The binder covered a patch of an HNH nuclease domain-containing protein from Enterobacterales, where a helix and neighboring loops presented leucines and a phenylalanine among charged side chains. All structures and binding outcomes here were computed, and none was measured.

Target sequence: MFLGTWEEPNAVKPEPVVAEEPQAEEPRAERSLAEEREHKEDVPFYGRRRRDQGKFREDVMLNCGGRCVYTNAIAVRCEAAHLKAHARKGGASFKNGLLLRADIHKLFDAGLCAIDPHTLKLWFAPDLVKKDADLAAIDGITMRKTLLPINKDNIEDRWDAFVKILLA

Starting binder: SAQEVLDKLEQFIAEDEKNGGKLSAFEKKLIILVGENLVATETEEELEKDKKEGISALEEMIEESGNLALNKAIEIVKEA

Backbone model:
């Protein structure tokens, strides 16, 4: 549970939405996702269909409890990572996301770590684990529960590529 | 249909806001996430799985918050 509360709006600003990360991480997937929704109201209005750039981050933050799903780092240190770039399948966009500490997100996008789709454990490239004690300490760590399950199919391609590199 | 369910969930939220608000901001967002997840499913097998997952998430929220108003959201999801 993030911040120890279920978002009772008892505090002035219970959601640290203001501390969201820059949108540089957002691929053009938001435009694609808006197009894929094809909601009748969404389609007729050019600019109306544009989702807020922060919608994906907000939903992912909510689904992940506002903290990194592996290290529990607070939201200001985290980014909403896409599991599969340009997800074209059905499924809500937040199920294609996880809240990850920014350094882990960079390694994930670079293919230097990956998530096993069967166990949801996070694994780092062995060379990194040998050089970086902080990464070694979290190598193989289990994902914390999300409110709704992520789409595990969306991490298979990265995992398969990662395993191939390990076996090379 | 799953879109009808999402529409009903949005109507439930709107009525709650109009009637003095028993739902927290967090609870409203959770309800919408559950509904959006249903709309986005591709197969009937996935829909049943996602309904069960959504109901489970709402039930956990009732357990933690004590807010029985969320039972209406569960009823709406069950009818999908």
């Amino acid at each position: 549970m993030f911040l120890g509360t279920w978002e009772e709006p008892n505090a002035v600003k219970p959601e640290p939405v203001v501390a969201e990360e820059p949108q540089a991480e957002e691929p053009r997937a938001e435009r694609s996702l808006a197009e894929e929704r094809e909601h009748k109201e969404d389609v007729p209005f050019y600019g109306r269909r544009r989702r807020d750039q922060g919608k994906f981050r907000e939903d992912v933050m909510l689904n992940c409890g506002g903290r990194c799903v592996y290290t529990n780092a607070i939201a200001v240190r985290c980014e909403a990572a896409h599991l599969k770039a340009h997800a074209r399948k059905g499924g809500a966009s937040f199920k294609n996301g996880l809240l990850l500490r920014a350094d882990i997100h960079k390694l994930f996008d670079a293919g230097l770590c990956a998530i096993d789709p069967h166990t949801l454990k996070l694994w780092f490239a062995p060379d990194l684990v040998k050089k970086d004690a902080d990464l070694a300490a979290i190598d193989g760590i289990t994902m914390r529960k999300t409110l709704l399950p992520i789409n595990k199919d969306n991490i298979e391609d990265r995992w398969d590529a990662f395993v191939k590199i390990l076996l090379a | 249909s799953a879109q009808e369910v999402l529409d009903k969930l949005e109507q439930f939220i709107a009525e709650d806001e109009k009637n003095g608000g028993k739902l927290s901001a967090f609870e409203k967002k959770l309800i919408i996430l559950v509904g959006e997840n249903l709309v986005a499913t591709e197969t009937e097998e996935e829909l049943e799985k996602d309904k069960k997952e959504g109901i489970s998430a709402l039930e956990e929220m009732i357990e933690e918050s004590g807010n029985l108003a969320l039972n209406k959201a569960i009823e709406i999801v069950k009818e999908a």

The binder's second helix laid Phe26, Lys29, Leu33, Val34 and Asn37 across the target's Leu62, Phe94, Leu147 and Leu148. Binder Glu36 formed a salt bridge with target Lys55, while Asp50 and Glu53, on the third helix, paired with target Lys95. Each candidate was compared with the reference, the best design so far. Mutated residues always belong to the binder.

The first candidate combined Leu33 to Ala with Asp50 to Thr. Leu33 had rested against target Asp59, Leu62, Phe94 and Leu148, and Asp50 had paired with Lys95. It ranked far worse, and the binder could not be placed reliably. Lost hydrophobic bulk, lost charge or both could have been responsible.

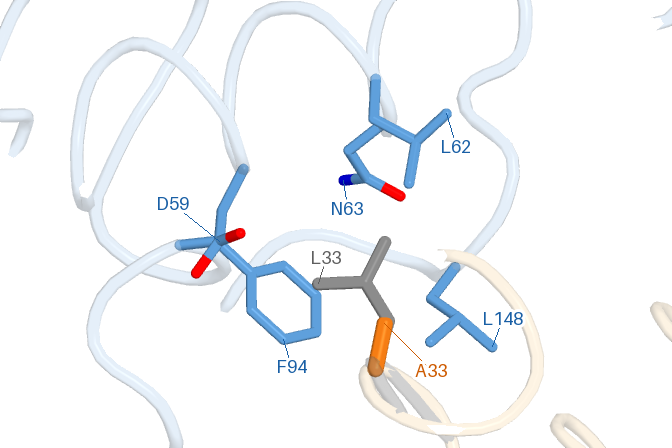
Leu33 to Ala, overlaid on the earlier pose near target Asp59, Leu62, Phe94 and Leu148, with the old side chain gray, the new one orange and target residues blue. Only one of the repeated predictions is pictured each time, with dashes for its possible hydrogen bonds; the description keeps to bonds found in a majority of the models.

Ala25 to Thr came with Glu53 to Trp. Ala25 had grazed target Glu15, while Glu53 had bridged to Lys95 and touched Pro149. The pair was predicted to destabilize the complex greatly. Trp53 kept only Pro149, Thr25 had no stable partner, and binder Phe26 lost target Leu147. Accommodating the large indole may have displaced the binder.

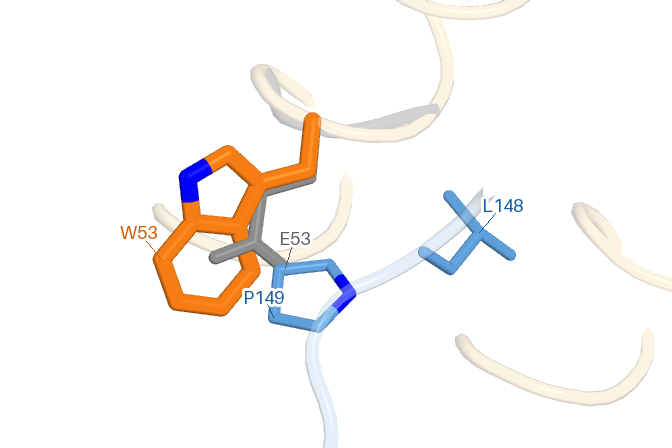
Glu53 to Trp beside target Leu148 and Pro149.

Val34 to Tyr changed a residue touching target Leu148, and Glu64 to Gln one without a regular partner. This candidate ranked worse. Tyr34 still reached Leu148, but binder Phe26 lost Leu147 and Leu33 lost Leu62, suggesting that the ring crowded the interface.

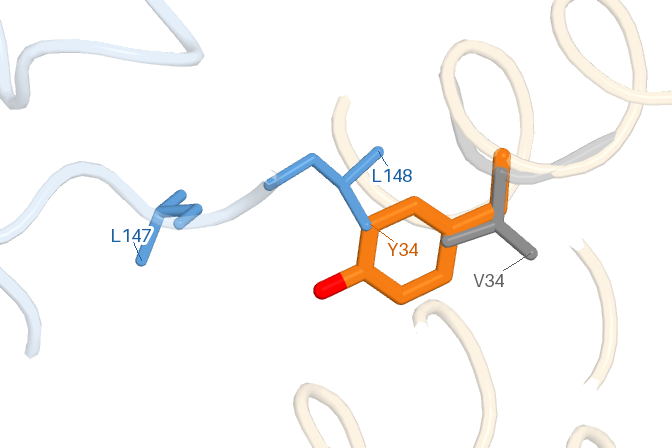
Val34 to Tyr beside target Leu147 and Leu148.

Next came Phe26 to Asn and Asn37 to Arg. Phe26 had lain against target Leu62 and Leu147, and Asn37 against Phe94. The result ranked worse. Arg37 added contact with Lys95 and a hydrogen bond to the Pro149 backbone, but Asn26 held nothing consistently and the Glu53 salt bridge disappeared. The gains probably could not offset those losses.

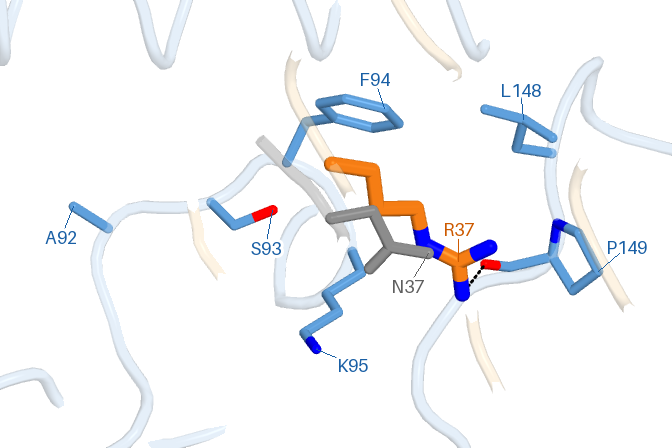
Asn37 to Arg near target Phe94, Lys95 and Pro149.

Ser24 to Tyr and Met61 to Val altered residues with no lasting hold on the target. The ranking stayed about level. Neither replacement found a partner. Binder Ala40 and Glu42 lost their contacts with target Ala92 and Gly90, which therefore seemed dispensable.

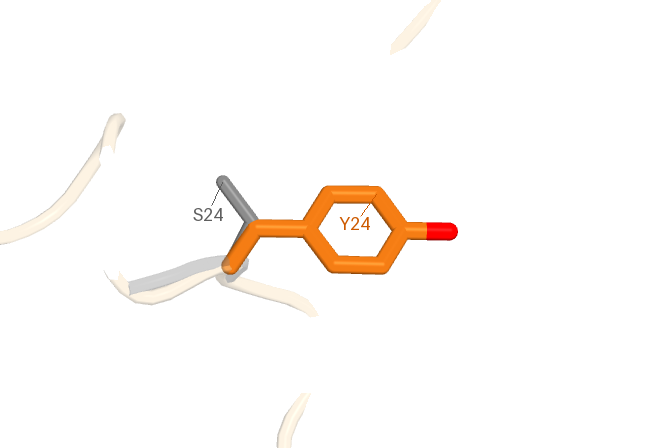
Ser24 to Tyr, with no target residue close enough to draw.

Gly54 to Pro, at a third-helix position just brushing target Leu148, accompanied Glu64 to His, which lay outside the interface. A large destabilization was predicted. Pro54 pressed against Leu148, but binder Phe26 lost Leu147 and Lys29 lost Leu62. Proline lacks the backbone hydrogen that helices use for bonding, so it may have distorted this one.

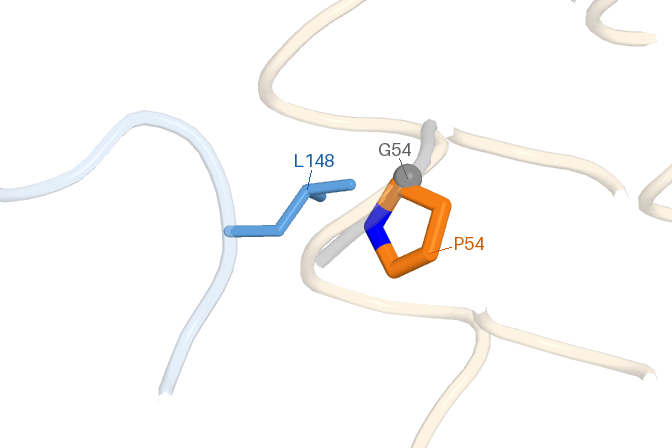
Gly54 to Pro beside target Leu148.

Lys29 to Ser was paired with Glu60 to Ile. Lys29 had leaned on target Leu62, and Glu60 had only skimmed Lys145. The candidate ranked worse. Ser29 still touched Leu62, but Phe26 no longer did, and Ile60 had no stable partner. The short serine perhaps covered the leucine less well.

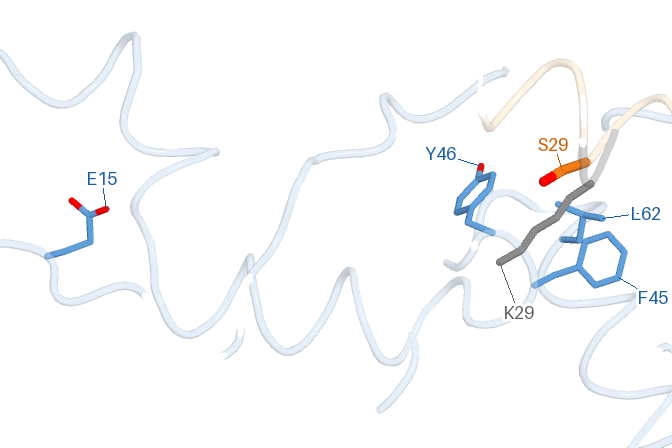
Lys29 to Ser near target Phe45, Tyr46 and Leu62.

Ala25 to Glu changed the residue grazing target Glu15, and Thr43 to Ser changed a loop residue without a regular partner. Together they were predicted to stabilize the complex, and both entered the reference. The binder moved, but neither new residue held the target consistently, so the contacts did not explain the gain.

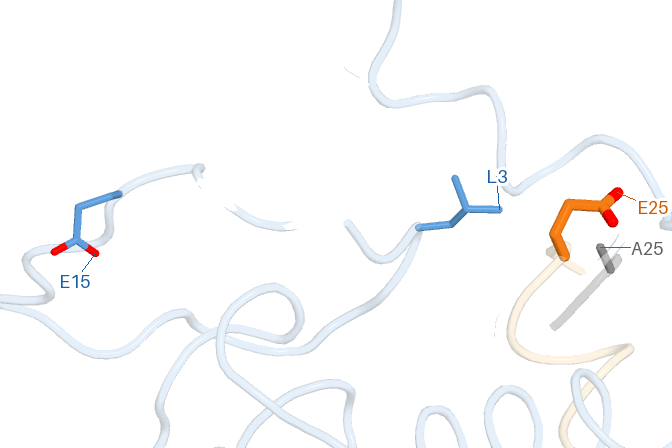
Ala25 to Glu near target Leu3 and Glu15.

Leu30 to Phe and Glu53 to Tyr followed. In the reference, Leu30 touched target Leu147, while Glu53 met Lys95 and Pro149. This candidate ranked better and became the reference. Phe30 spanned Leu147 and Leu148, and Tyr53 kept Pro149 without the salt bridge. Binder Lys29 gained a bridge to Glu58 and Ala57 reached Leu147, although Leu33 lost Leu62 and Asn63. Fuller coverage of the leucine pair plausibly helped, but neither mutation was tested alone. Since Trp53 had also given up the bridge, that loss alone seemed unlikely to explain the tryptophan candidate's result.

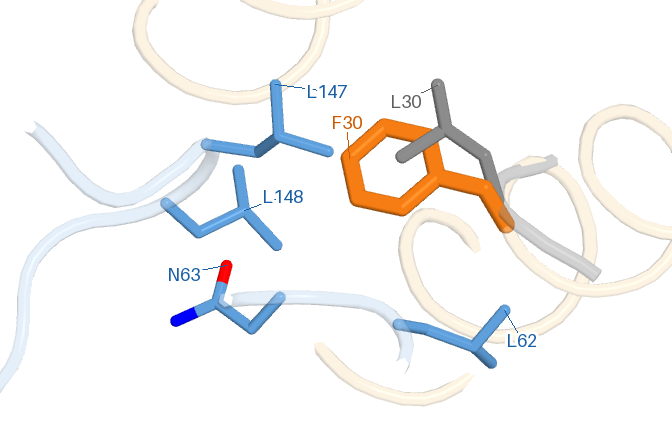
Leu30 to Phe near target Leu62, Leu147 and Leu148.

Phe26 to Asn returned, with Glu36 to Asp. Phe26 now covered target Leu62, Gly65 and Leu147, while Glu36 bridged to Lys55 close to the like-charged Asp59. The pair ranked worse. Asp36 kept the bridge and avoided Asp59, whereas Asn26 touched Leu3, Trp6 and Leu62 but not Leu147. As before, a small polar residue seemed a poor substitute for the ring.

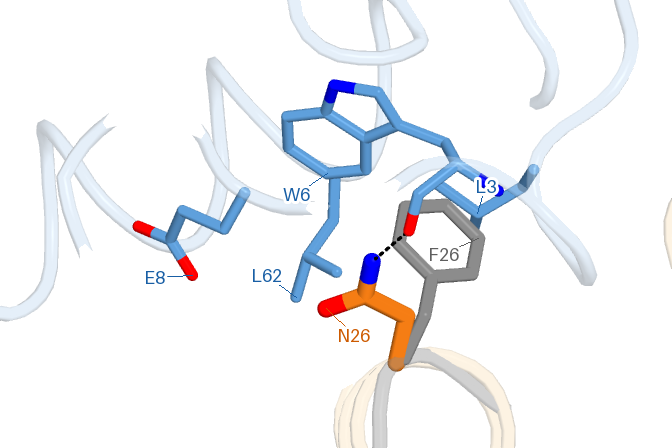
Phe26 to Asn near target Leu3, Trp6 and Leu62.

Lys29 to Arg was joined by Leu33 to Lys. Lys29 had engaged target Glu58 and Leu62, and Leu33 had sat against Asp59, Phe94 and Leu148. The ranking was far worse, with no dependable binding arrangement. Arginine preserved its position's charge, so suspicion fell on placing lysine among hydrophobic neighbors.

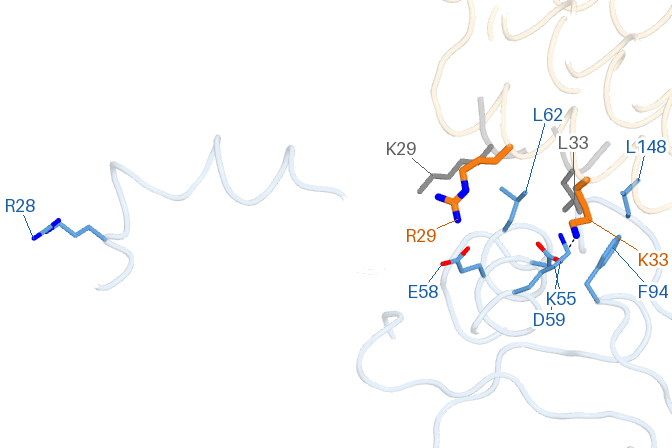
Leu33 to Lys and Lys29 to Arg near target Glu58, Asp59, Leu62, Phe94 and Leu148.

Leu33 to Lys then appeared with Asp7 to Glu, a conservative mutation at a first-helix residue with no regular target contact. This too ranked far worse and left the binder's placement uncertain. The repeat strengthened the inference that position 33 could not bury a charge, even with target Asp59 nearby.

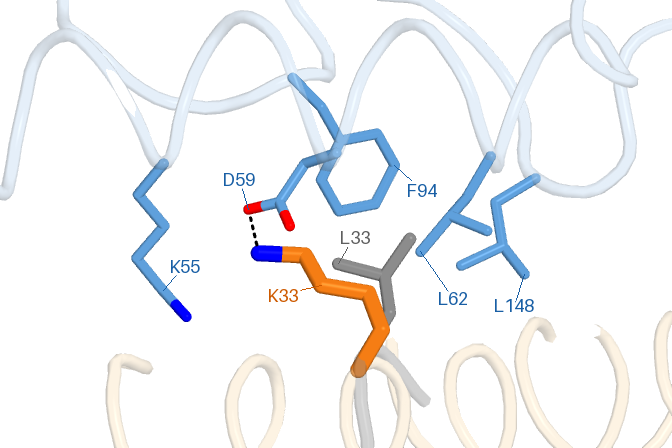
Leu33 to Lys near target Asp59, Leu62, Phe94 and Leu148.

Lys29 to Trp and Asn37 to Asp replaced partners of target Glu58 and Leu62, and of Phe94, respectively. They were predicted to destabilize the complex severely. The binder adopted a different orientation, with Trp29 against Tyr46, Glu58 and Leu62, and Asp37 touching Phe94 and Leu148 while bridging to Lys95. Losing the Glu58 bridge or putting charge beside hydrophobic residues may have outweighed the added contacts.

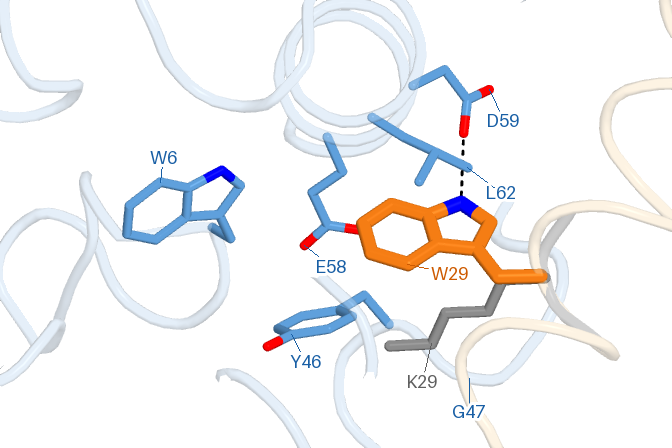
Lys29 to Trp near target Tyr46, Glu58 and Leu62.

Glu36 to Arg and Glu60 to Lys reversed charges that had paired with target Lys55 and Lys145. This candidate ranked far worse. Arg36 bridged to Asp59 but sat near the positive Lys55, Lys60 found no stable partner, and binder Lys29 lost Glu58 and Leu62. The target's lysines apparently suited acidic partners better.

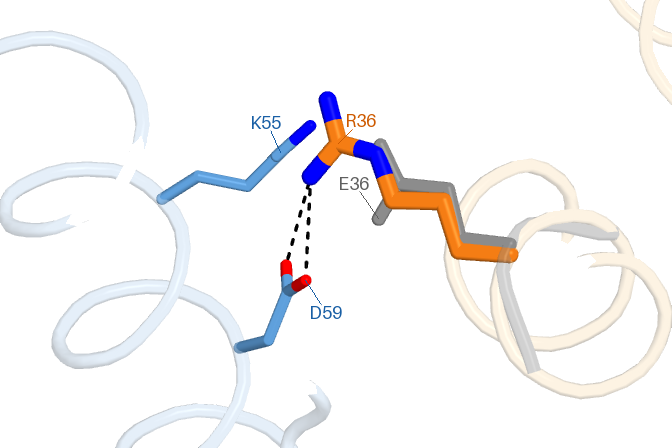
Glu36 to Arg beside target Lys55 and Asp59.

Glu10 to Arg and Ile13 to Glu altered first-helix residues outside the interface. The ranking was essentially unchanged, and the reference was kept. Binder Leu33 regained target Leu62, but neither new residue engaged the target, which probably explained the tolerance.

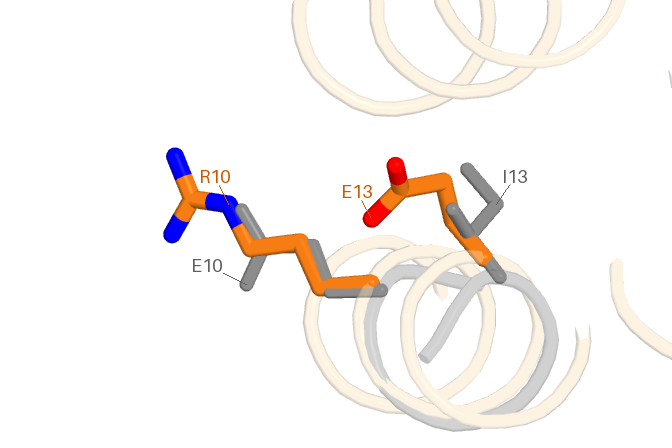
Glu10 to Arg and Ile13 to Glu, with no target residue close enough to draw.

Phe30 to Asp came with Ala57 to Tyr. Both original residues had touched target Leu147, and Phe30 also Leu148. The predicted destabilization was large. Tyr57 kept Leu147, but Asp30 made no lasting contact, binder Phe26 lost Leu147, and the Glu60 bridge to Lys145 broke. A carboxylate was probably ill suited to the leucines, and tyrosine may have added crowding.

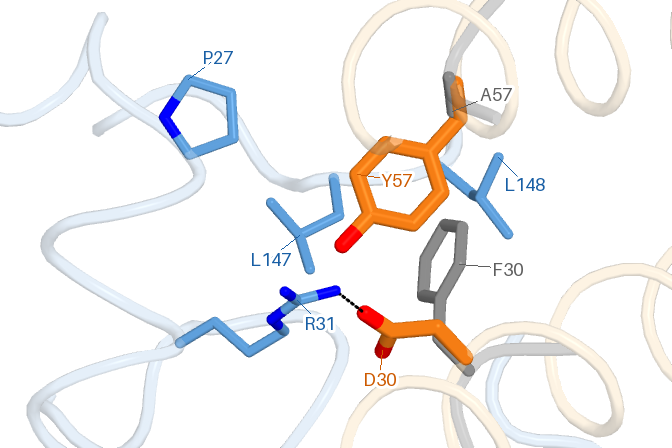
Phe30 to Asp and Ala57 to Tyr near target Leu147 and Leu148.

The best design overall carried Ala25 to Glu, Leu30 to Phe, Thr43 to Ser and Glu53 to Tyr. It ranked far better than the start, and its interface was predicted with confidence.

Final binder: SAQEVLDKLEQFIAEDEKNGGKLSEFEKKFIILVGENLVATESEEELEKDKKYGISALEEMIEESGNLALNKAIEIVKEA

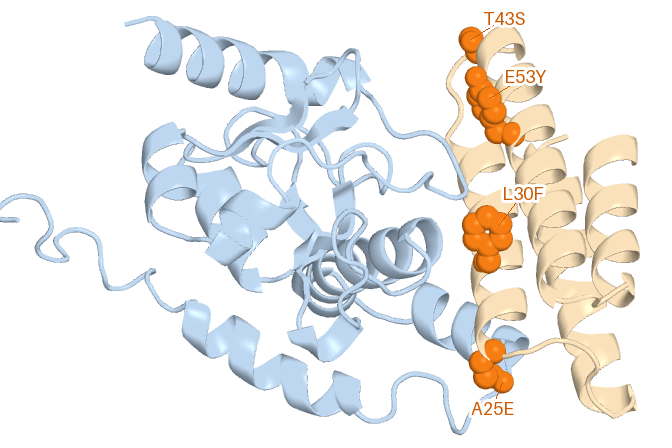
The final complex, with the target pale blue, the binder pale orange and side chains differing from the start as orange spheres.

The predictions favored hydrophobic coverage of target Leu62, Phe94, Leu147 and Leu148, supplied by phenylalanines at binder positions 26 and 30 and leucine at 33. Around that core they favored Tyr53 against target Pro149, neutral Asn37 against Phe94, and small residues at 34 and 57. At the rim, the preferred design paired binder Lys29 with target Glu58, and acids at 36, 50 and 60 with Lys55, Lys95 and Lys145. Because mutations came in pairs, each individual preference remained an inference. The predictions argued against small polar or charged residues in the core, proline in the third helix, reversed rim charges, and bulky additions that gained one contact while disturbing others.